Substitutions in a Minibinder Against a Bacterial DUF3024 Domain Protein

The target was a bacterial DUF3024 domain-containing protein.

Target sequence: MAFSEFEQKRYEKIVGSYIETRRPEPRIRDKLDISYRISGQSIEVFEVRPNWRDSSIIHEHPIAKATYVRTKNNWKIYWMRADLKWHGYEPDSTVKTLEQFIGVIDTDEFGCFWG

Starting minibinder: QTEKEKFEEYKEAVRRIARRLRKEGDFDEEEFEAKLKEAAEDPDIEKRMEEVGITIDSAIRLIRREYRKEQ

Backbone model:
């Protein structure tokens, strides 16, 4: 079940504010940027880079994902491993709030998201 | 051994390498980047990277971060 309009606006504010603090300077954003997407019950954070050979092709490289689990009223955290698959983030596999998800990925204790 | 323990061992291996690099002394910027790449290829860190599923680029970044914490 997708988020309500109210939920989506709230989550966009929380995640969007954080993403703005991590974005590179405006003048290099056409070469490297950071963005997010809300889809279904999930919020995905990713890097945006143009293809080296054809700048009209844009690549999105996944960094982190939080999936809301309504039955438990919490968020499951995922990270992208070297095998290019989403895996549960074992150091902190769930958090209670989206703000806590932001705290986990910002701290990035093990270099799994930004390192 | 739990998945969380594997992450902790990885981080500890990164810290050991960062301390070793700090003891090696003076590097200019180009030398430092070469030293980071070489350090990330250390067999101990390579084993830990495979156990956790972390890329070499991520390992290089974490080693750099730990090195800079120690000034």
């Amino acid at each position: 079940m997708a988020f309500s309009e109210f939920e989506q606006k709230r989550y966009e504010k929380i995640v969007g504010s954080y993403i703005e603090t991590r974005r590179p300077e405006p003048r290099i954003r056409d070469k490297l940027d950071i963005s997010y997407r809300i889809s279904g019950q999930s919020i995905e954070v990713f890097e945006v880079r143009p293809n080296w050979r054809d700048s009209s092709i844009i690549h999105e490289h996944p960094i982190a994902k939080a999936t809301y689990v309504r039955t438990k009223n919490n968020w499951k955290i995922y990270w992208m491993r070297a095998d290019l698959k989403w895996h549960g983030y074992e150091p902190d596999s769930t958090v209670k709030t989206l703000e806590q998800f932001i705290g986990v990925i910002d701290t990035d204790e093990f270099g799994c998201f930004w390192g | 051994q739990t998945e969380k323990e594997k992450f902790e061992e990885y981080k500890e291996a990164v810290r050991r390498i960062a301390r070793r690099l700090r003891k090696e002394g003076d590097f200019d910027e180009e030398e430092f980047e070469a030293k980071l790449k070489e350090a990330a290829e250390d067999p101990d860190i390579e084993k830990r990277m495979e156990e956790v599923g972390i890329t070499i680029d991520s390992a290089i970044r974490l080693i750099r971060r730990e090195y800079r914490k120690e000034q």

All structures and changes in binding described here were predicted by computation, and none was measured.

1. The first variant carried T55->H in a binder loop, where threonine rested against target A82. Computed binding fell sharply from that of the starting design. No reliable placement was found for the variant, perhaps because the loop could not accommodate an imidazole ring so near the target.

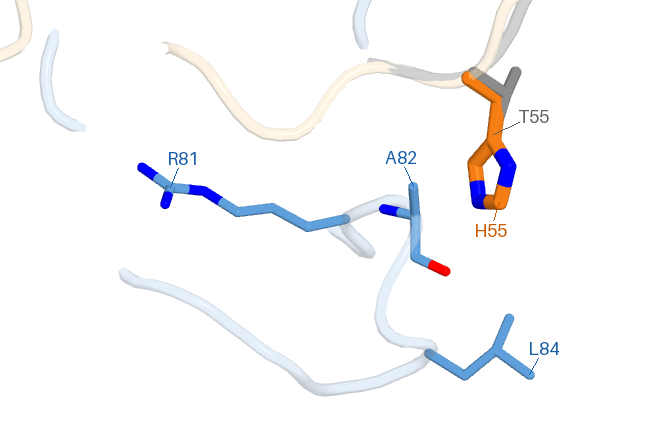
T55->H is overlaid on the earlier pose near target R81, A82 and L84, with the old side chain gray, the new one orange and target residues blue. Throughout, dashed lines are the polar contacts of just the one model drawn; some don't hold up in repeat predictions, and the text doesn't count them.

2. K4->R and K11->E were combined in the binder's first helix. K4 grazed target P91, while K11 lay against target E109 and F110 and formed a salt bridge with E109. The pair greatly underperformed in silico, and its binding mode was uncertain. Turning the salt bridge into a meeting of two acids was the likelier cause, although neither substitution was tested alone.

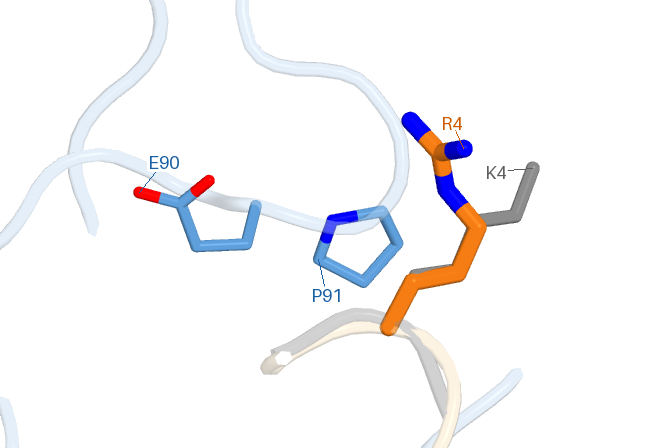
K4->R is superimposed on the earlier pose beside target E90 and P91.

3. F7->S altered a first-helix residue whose ring nestled among target W79, E90, P91, F110 and C112. The predicted loss was large, and no dependable complex emerged. A small, polar serine presumably left this mostly nonpolar pocket empty.

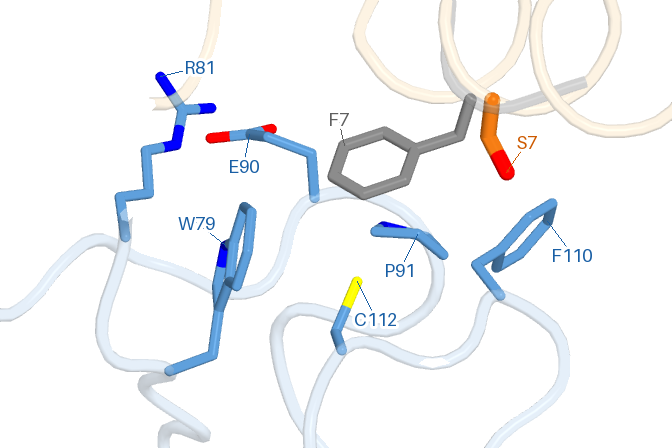
F7->S is placed on the earlier pose among target W79, P91, F110 and C112.

4. F7->M put a flexible, nonpolar chain in place of the ring that met target W79, P91 and F110. The variant was far inferior by the score and could not be positioned with confidence. Hydrophobic character alone appeared insufficient for this pocket.

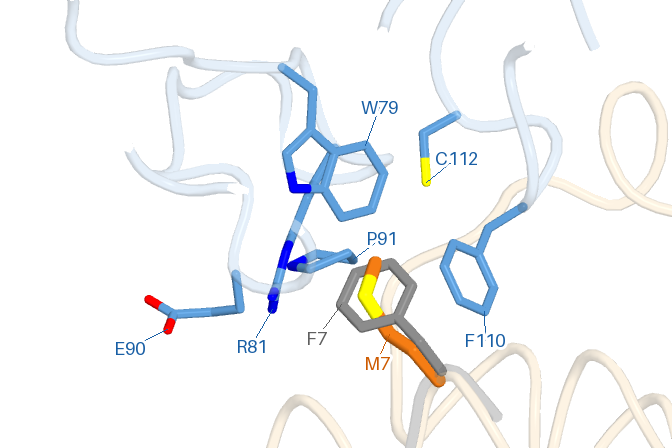
F7->M is shown with target W79, P91, F110 and C112.

5. R65->H changed a residue in the binder's fourth helix that hydrogen-bonded to the backbone of target D108 and E109. Computed binding went down steeply, leaving no trustworthy pose. Histidine is shorter and mostly uncharged, so it probably could not replace arginine along this acidic loop.

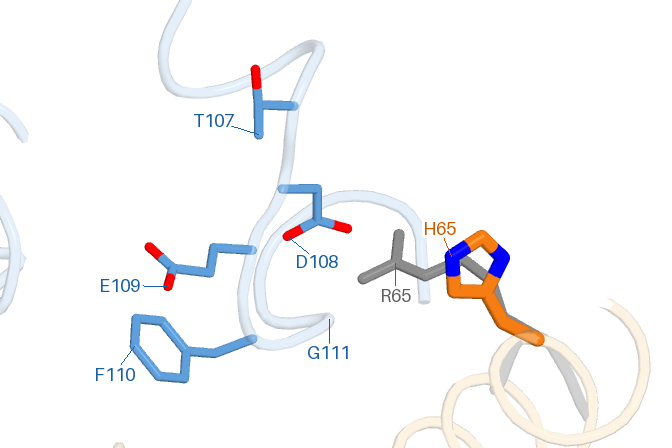
R65->H is overlaid on the earlier pose near target D108, E109 and F110.

6. F7->I offered a branched aliphatic group where phenylalanine contacted target W79, F110 and their neighbors. A large predicted loss followed, with the docking left unresolved. As with methionine, the missing feature was plausibly a broad, flat face to lay against the target's rings.

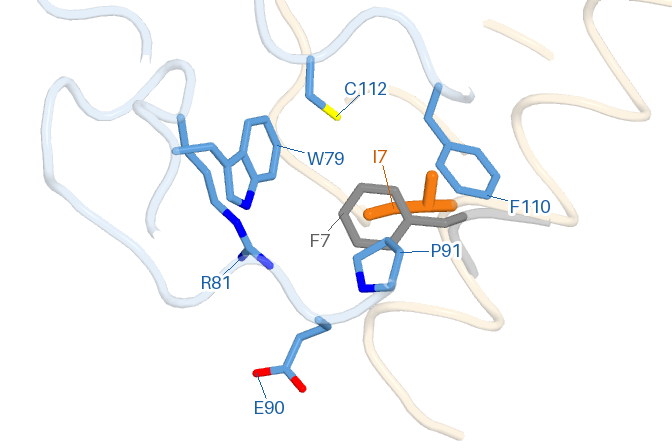
F7->I is set on the earlier pose amid target W79, P91, F110 and C112.

7. S58->N lengthened a fourth-helix side chain that only brushed target G111 and G115. The variant outperformed the starting design by a wide margin in silico and became the working design. Asparagine also reached target C112 and W114, but all its contacts were light and did not explain so large a gain. Its amide may have suited the backbone groups that this glycine-rich stretch leaves accessible.

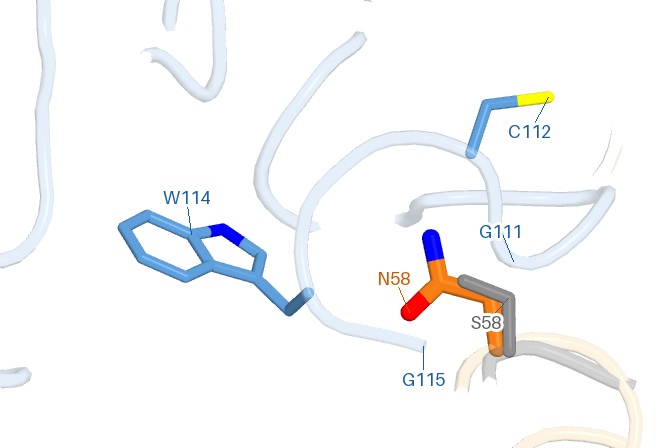
S58->N is shown beside target G111, C112, W114 and G115.

8. I54->Y was made in the binder loop, where isoleucine touched target W79 and C112. The result was far inferior to the working design by the score, with no well-defined pose. Tyrosine may have been too bulky for the space beside the tryptophan.

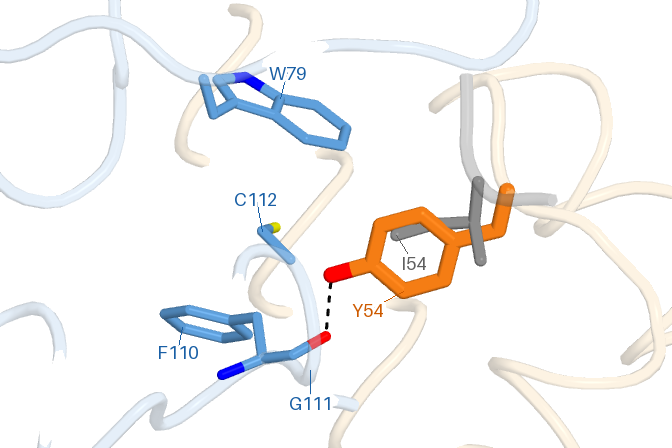
I54->Y is shown with target W79, F110, G111 and C112.

9. T55->P replaced the loop threonine next to target A82. Computed binding went up, and the variant became the working design. Proline contacted both R81 and A82 of the target. Binder N58 and R61 gained hydrogen bonds to the backbone of target C112 and W114, respectively, and R61 moved away from the like-charged target R49, although binder I54 lost touch with C112. By restricting the backbone, proline may have held the loop and the following helix in a favorable arrangement.

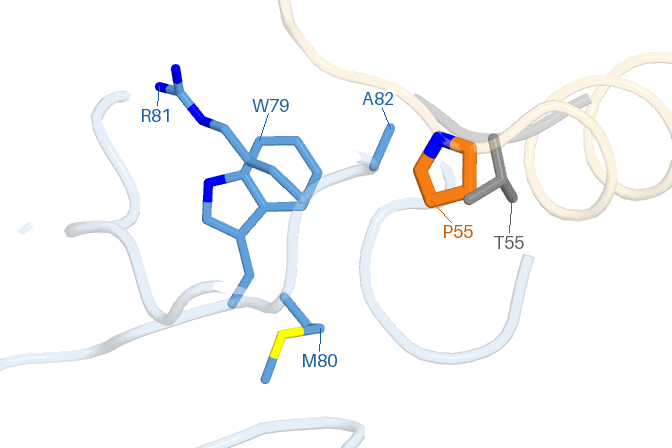
T55->P is shown against target W79, M80, R81 and A82.

10. G53->E added a side chain to the loop glycine whose backbone hydrogen-bonded to that of target A82. The variant underperformed badly in silico. Glutamate formed a salt bridge with target R81, but it came close to the acidic target D83, and the bond to A82 disappeared. Binder V52 also left target W79, and N58 and R61 lost their newly gained hydrogen bonds. The loop probably needed glycine's small size or conformational freedom more than an extra ion pair.

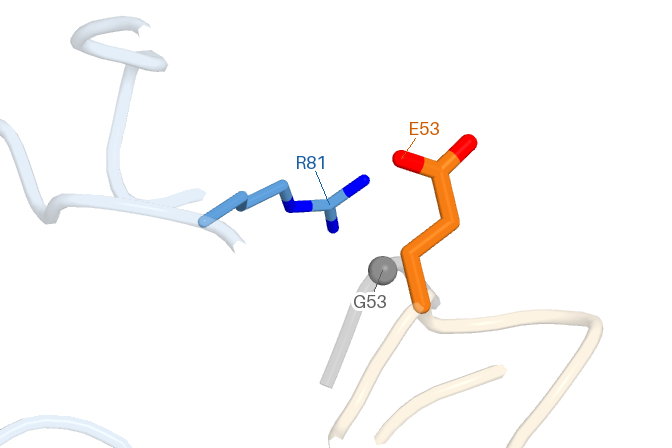
G53->E is shown next to target R81.

11. P55->L exchanged the proline lying against target R81 and A82 for a larger nonpolar residue. The predicted loss was severe, and no convincing complex was obtained. Taken with the histidine variant, this suggested that the position called for a compact residue.

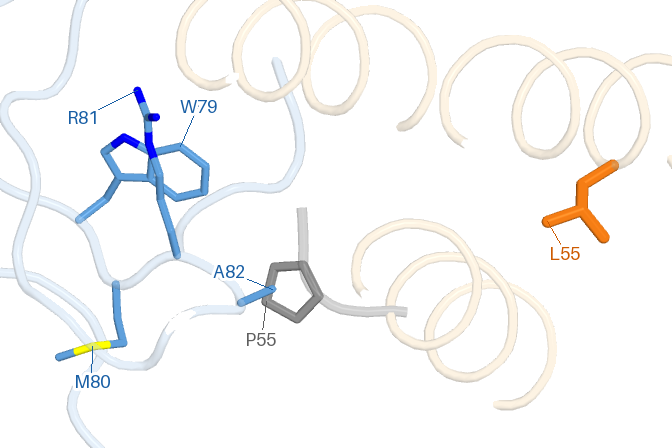
P55->L is superimposed on the earlier pose near target R81 and A82.

12. F7->R introduced a cation where the ring sat among target W79, E90, P91, F110 and C112. Computed binding dropped far below that of the working design, and the pose was indeterminate. Any attraction to E90 was presumably outweighed by the cost of placing a charge in a largely nonpolar pocket.

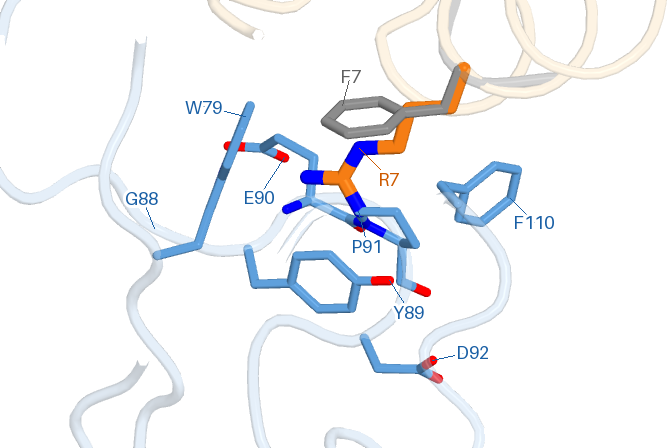
F7->R is overlaid on the earlier pose near target W79, E90, P91 and F110.

13. F7->L and I54->K together replaced two binder residues that touched target W79. The variant was much inferior by the score and lacked a credible placement. Either the missing aromatic ring or the new charge beside the tryptophan could have been responsible, and the pairing did not separate them.

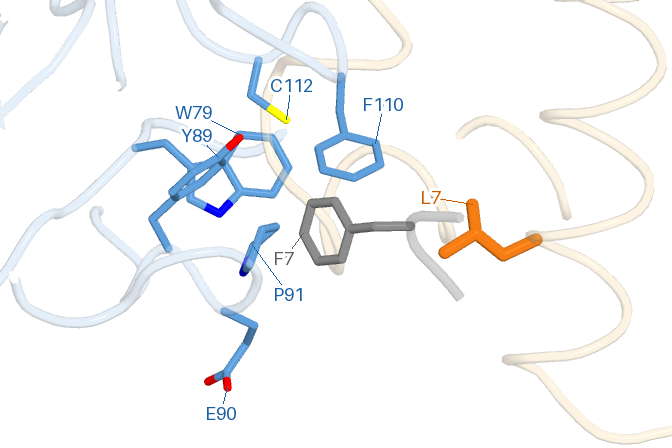
F7->L is placed on the earlier pose among target W79, P91, F110 and C112.

14. E8->D shortened a first-helix acid that leaned on target F110 and lay near the like-charged target E109. Computed binding was essentially unchanged, and the working design was kept. Aspartate stood clear of E109 but only skimmed F110. Either the two effects canceled or neither mattered much.

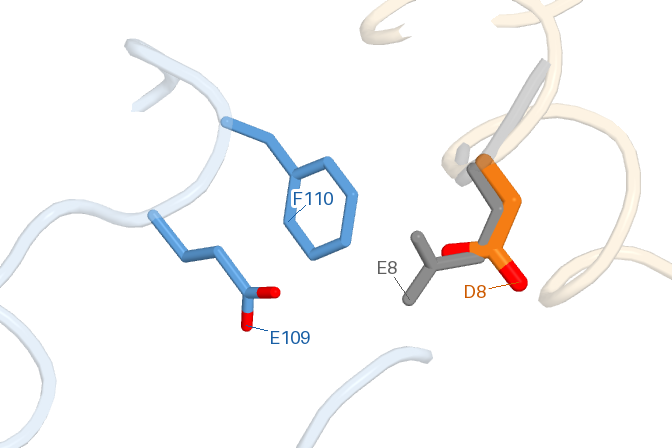
E8->D is shown beside target E109 and F110.

15. K11->R was paired with L62->I. K11 formed the salt bridge to target E109, and both it and the fourth-helix L62 contacted target F110. The variant underperformed in silico. Arginine kept the salt bridge, whereas isoleucine left F110 and made only glancing contact with target G111 and G115. Binder Y10 gained contact with F110 and I54 with C112, but E8 drew away from F110 and N58 lost a hydrogen bond to the G111 backbone. Poorer packing at position 62 was a plausible cause, though it was not isolated.

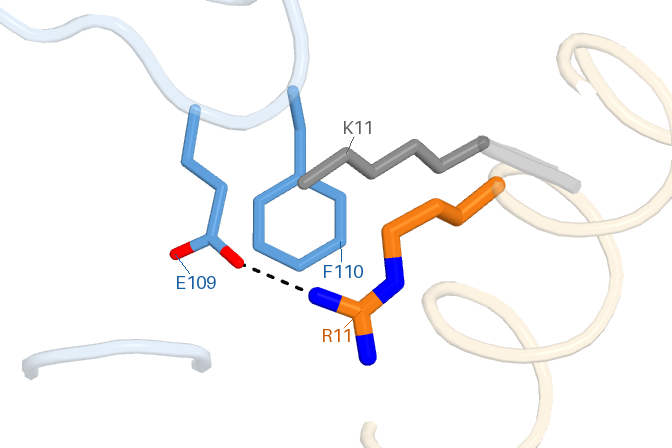
K11->R is shown with target E109 and F110.

16. K4->L was paired with L62->F, at binder positions that touched target P91 and F110, respectively. The outcome was a predicted gain, and the variant became the working design. Leucine kept the contact with P91, while phenylalanine covered target G111 and G115 as well as F110. Binder R61 gained a salt bridge to target E47, and R65 lost its hydrogen bond to the E109 backbone. Leucine suits proline's nonpolar ring, and a phenyl group can lie flat over glycines, so either substitution or both may have helped.

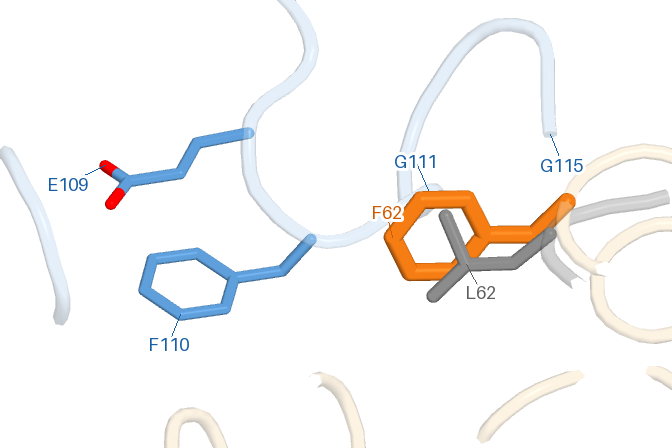
L62->F is shown against target F110, G111 and G115.

17. R61->N removed a fourth-helix arginine that paired with target E47, lay near target R49, hydrogen-bonded to the W114 backbone and rested on G115. The variant was about level by the score and was not adopted. Asparagine gave up both charge interactions but preserved those with W114 and G115, while binder R65 gained hydrogen bonds to the backbone of target T107 and G115. The charge at position 61 seemed dispensable, perhaps because attraction and repulsion had offset each other.

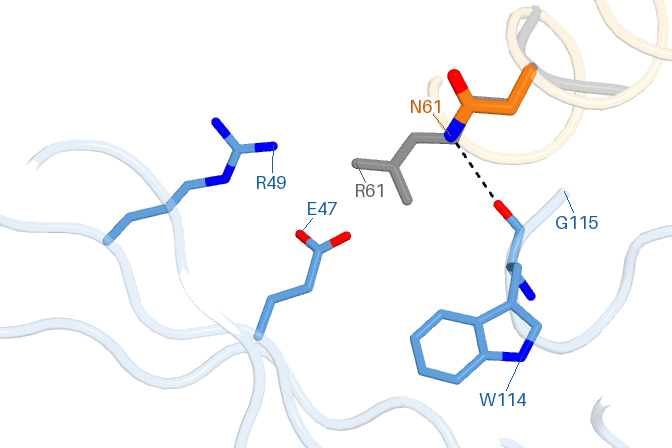
R61->N is shown with target E47, R49, W114 and G115.

18. E8->K was combined with I54->V. Binder E8 lay against target F110 and near E109, and I54 touched target W79. Computed binding held roughly steady, so the working design remained. Both new residues kept their nonpolar contacts, and the repulsion from E109 was gone, but lysine formed no salt bridge and binder N58 lost its hydrogen bond to the G111 backbone. Both positions appeared tolerant of these substitutions, unless opposing effects had canceled.

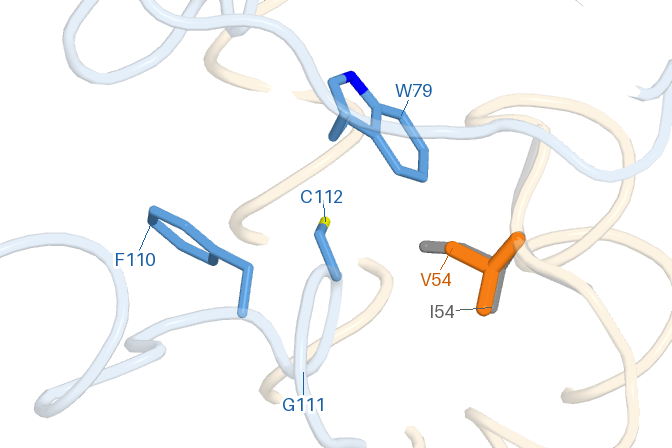
I54->V is shown near target W79, F110, G111 and C112.

The best design overall was variant 16, which carried K4->L, T55->P, S58->N and L62->F. It was far superior to the starting design by the score, and its interface was predicted with confidence.

Final minibinder: QTELEKFEEYKEAVRRIARRLRKEGDFDEEEFEAKLKEAAEDPDIEKRMEEVGIPIDNAIRFIRREYRKEQ

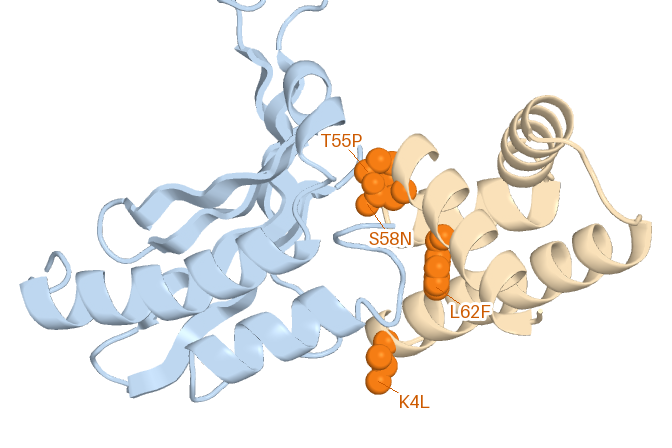
The whole final complex is shown with the target pale blue, the binder pale orange and the side chains that differ from the start as orange spheres.

The predictions favored a binder anchored by phenylalanine at position 7, in the pocket formed by target W79, P91, F110 and C112. Polar, charged and aliphatic replacements all fared poorly there. Further nonpolar cover from binder L4 on target P91 and binder F62 over target F110, G111 and G115 was favored as a pair. Along target W79 to A82, the preferred binder loop had glycine at 53 for the backbone hydrogen bond, a modest aliphatic residue at 54 and proline at 55. Glutamate at 53, tyrosine at 54 and histidine or leucine at 55 were all disfavored.

Among polar contacts, the predictions favored asparagine at binder position 58, which in the final model hydrogen-bonded to the backbone of target G111 and C112. They also favored keeping arginine at 65 beside target D108 and, less certainly, a cation rather than an acid at 11, opposite target E109. Binder position 61 accepted either arginine or asparagine as a partner for the target W114 backbone, and charge at position 8 seemed to matter little. Overall, the models rewarded close nonpolar fit and hydrogen bonds to the target's backbone, and gave no support to adding a salt bridge at their expense.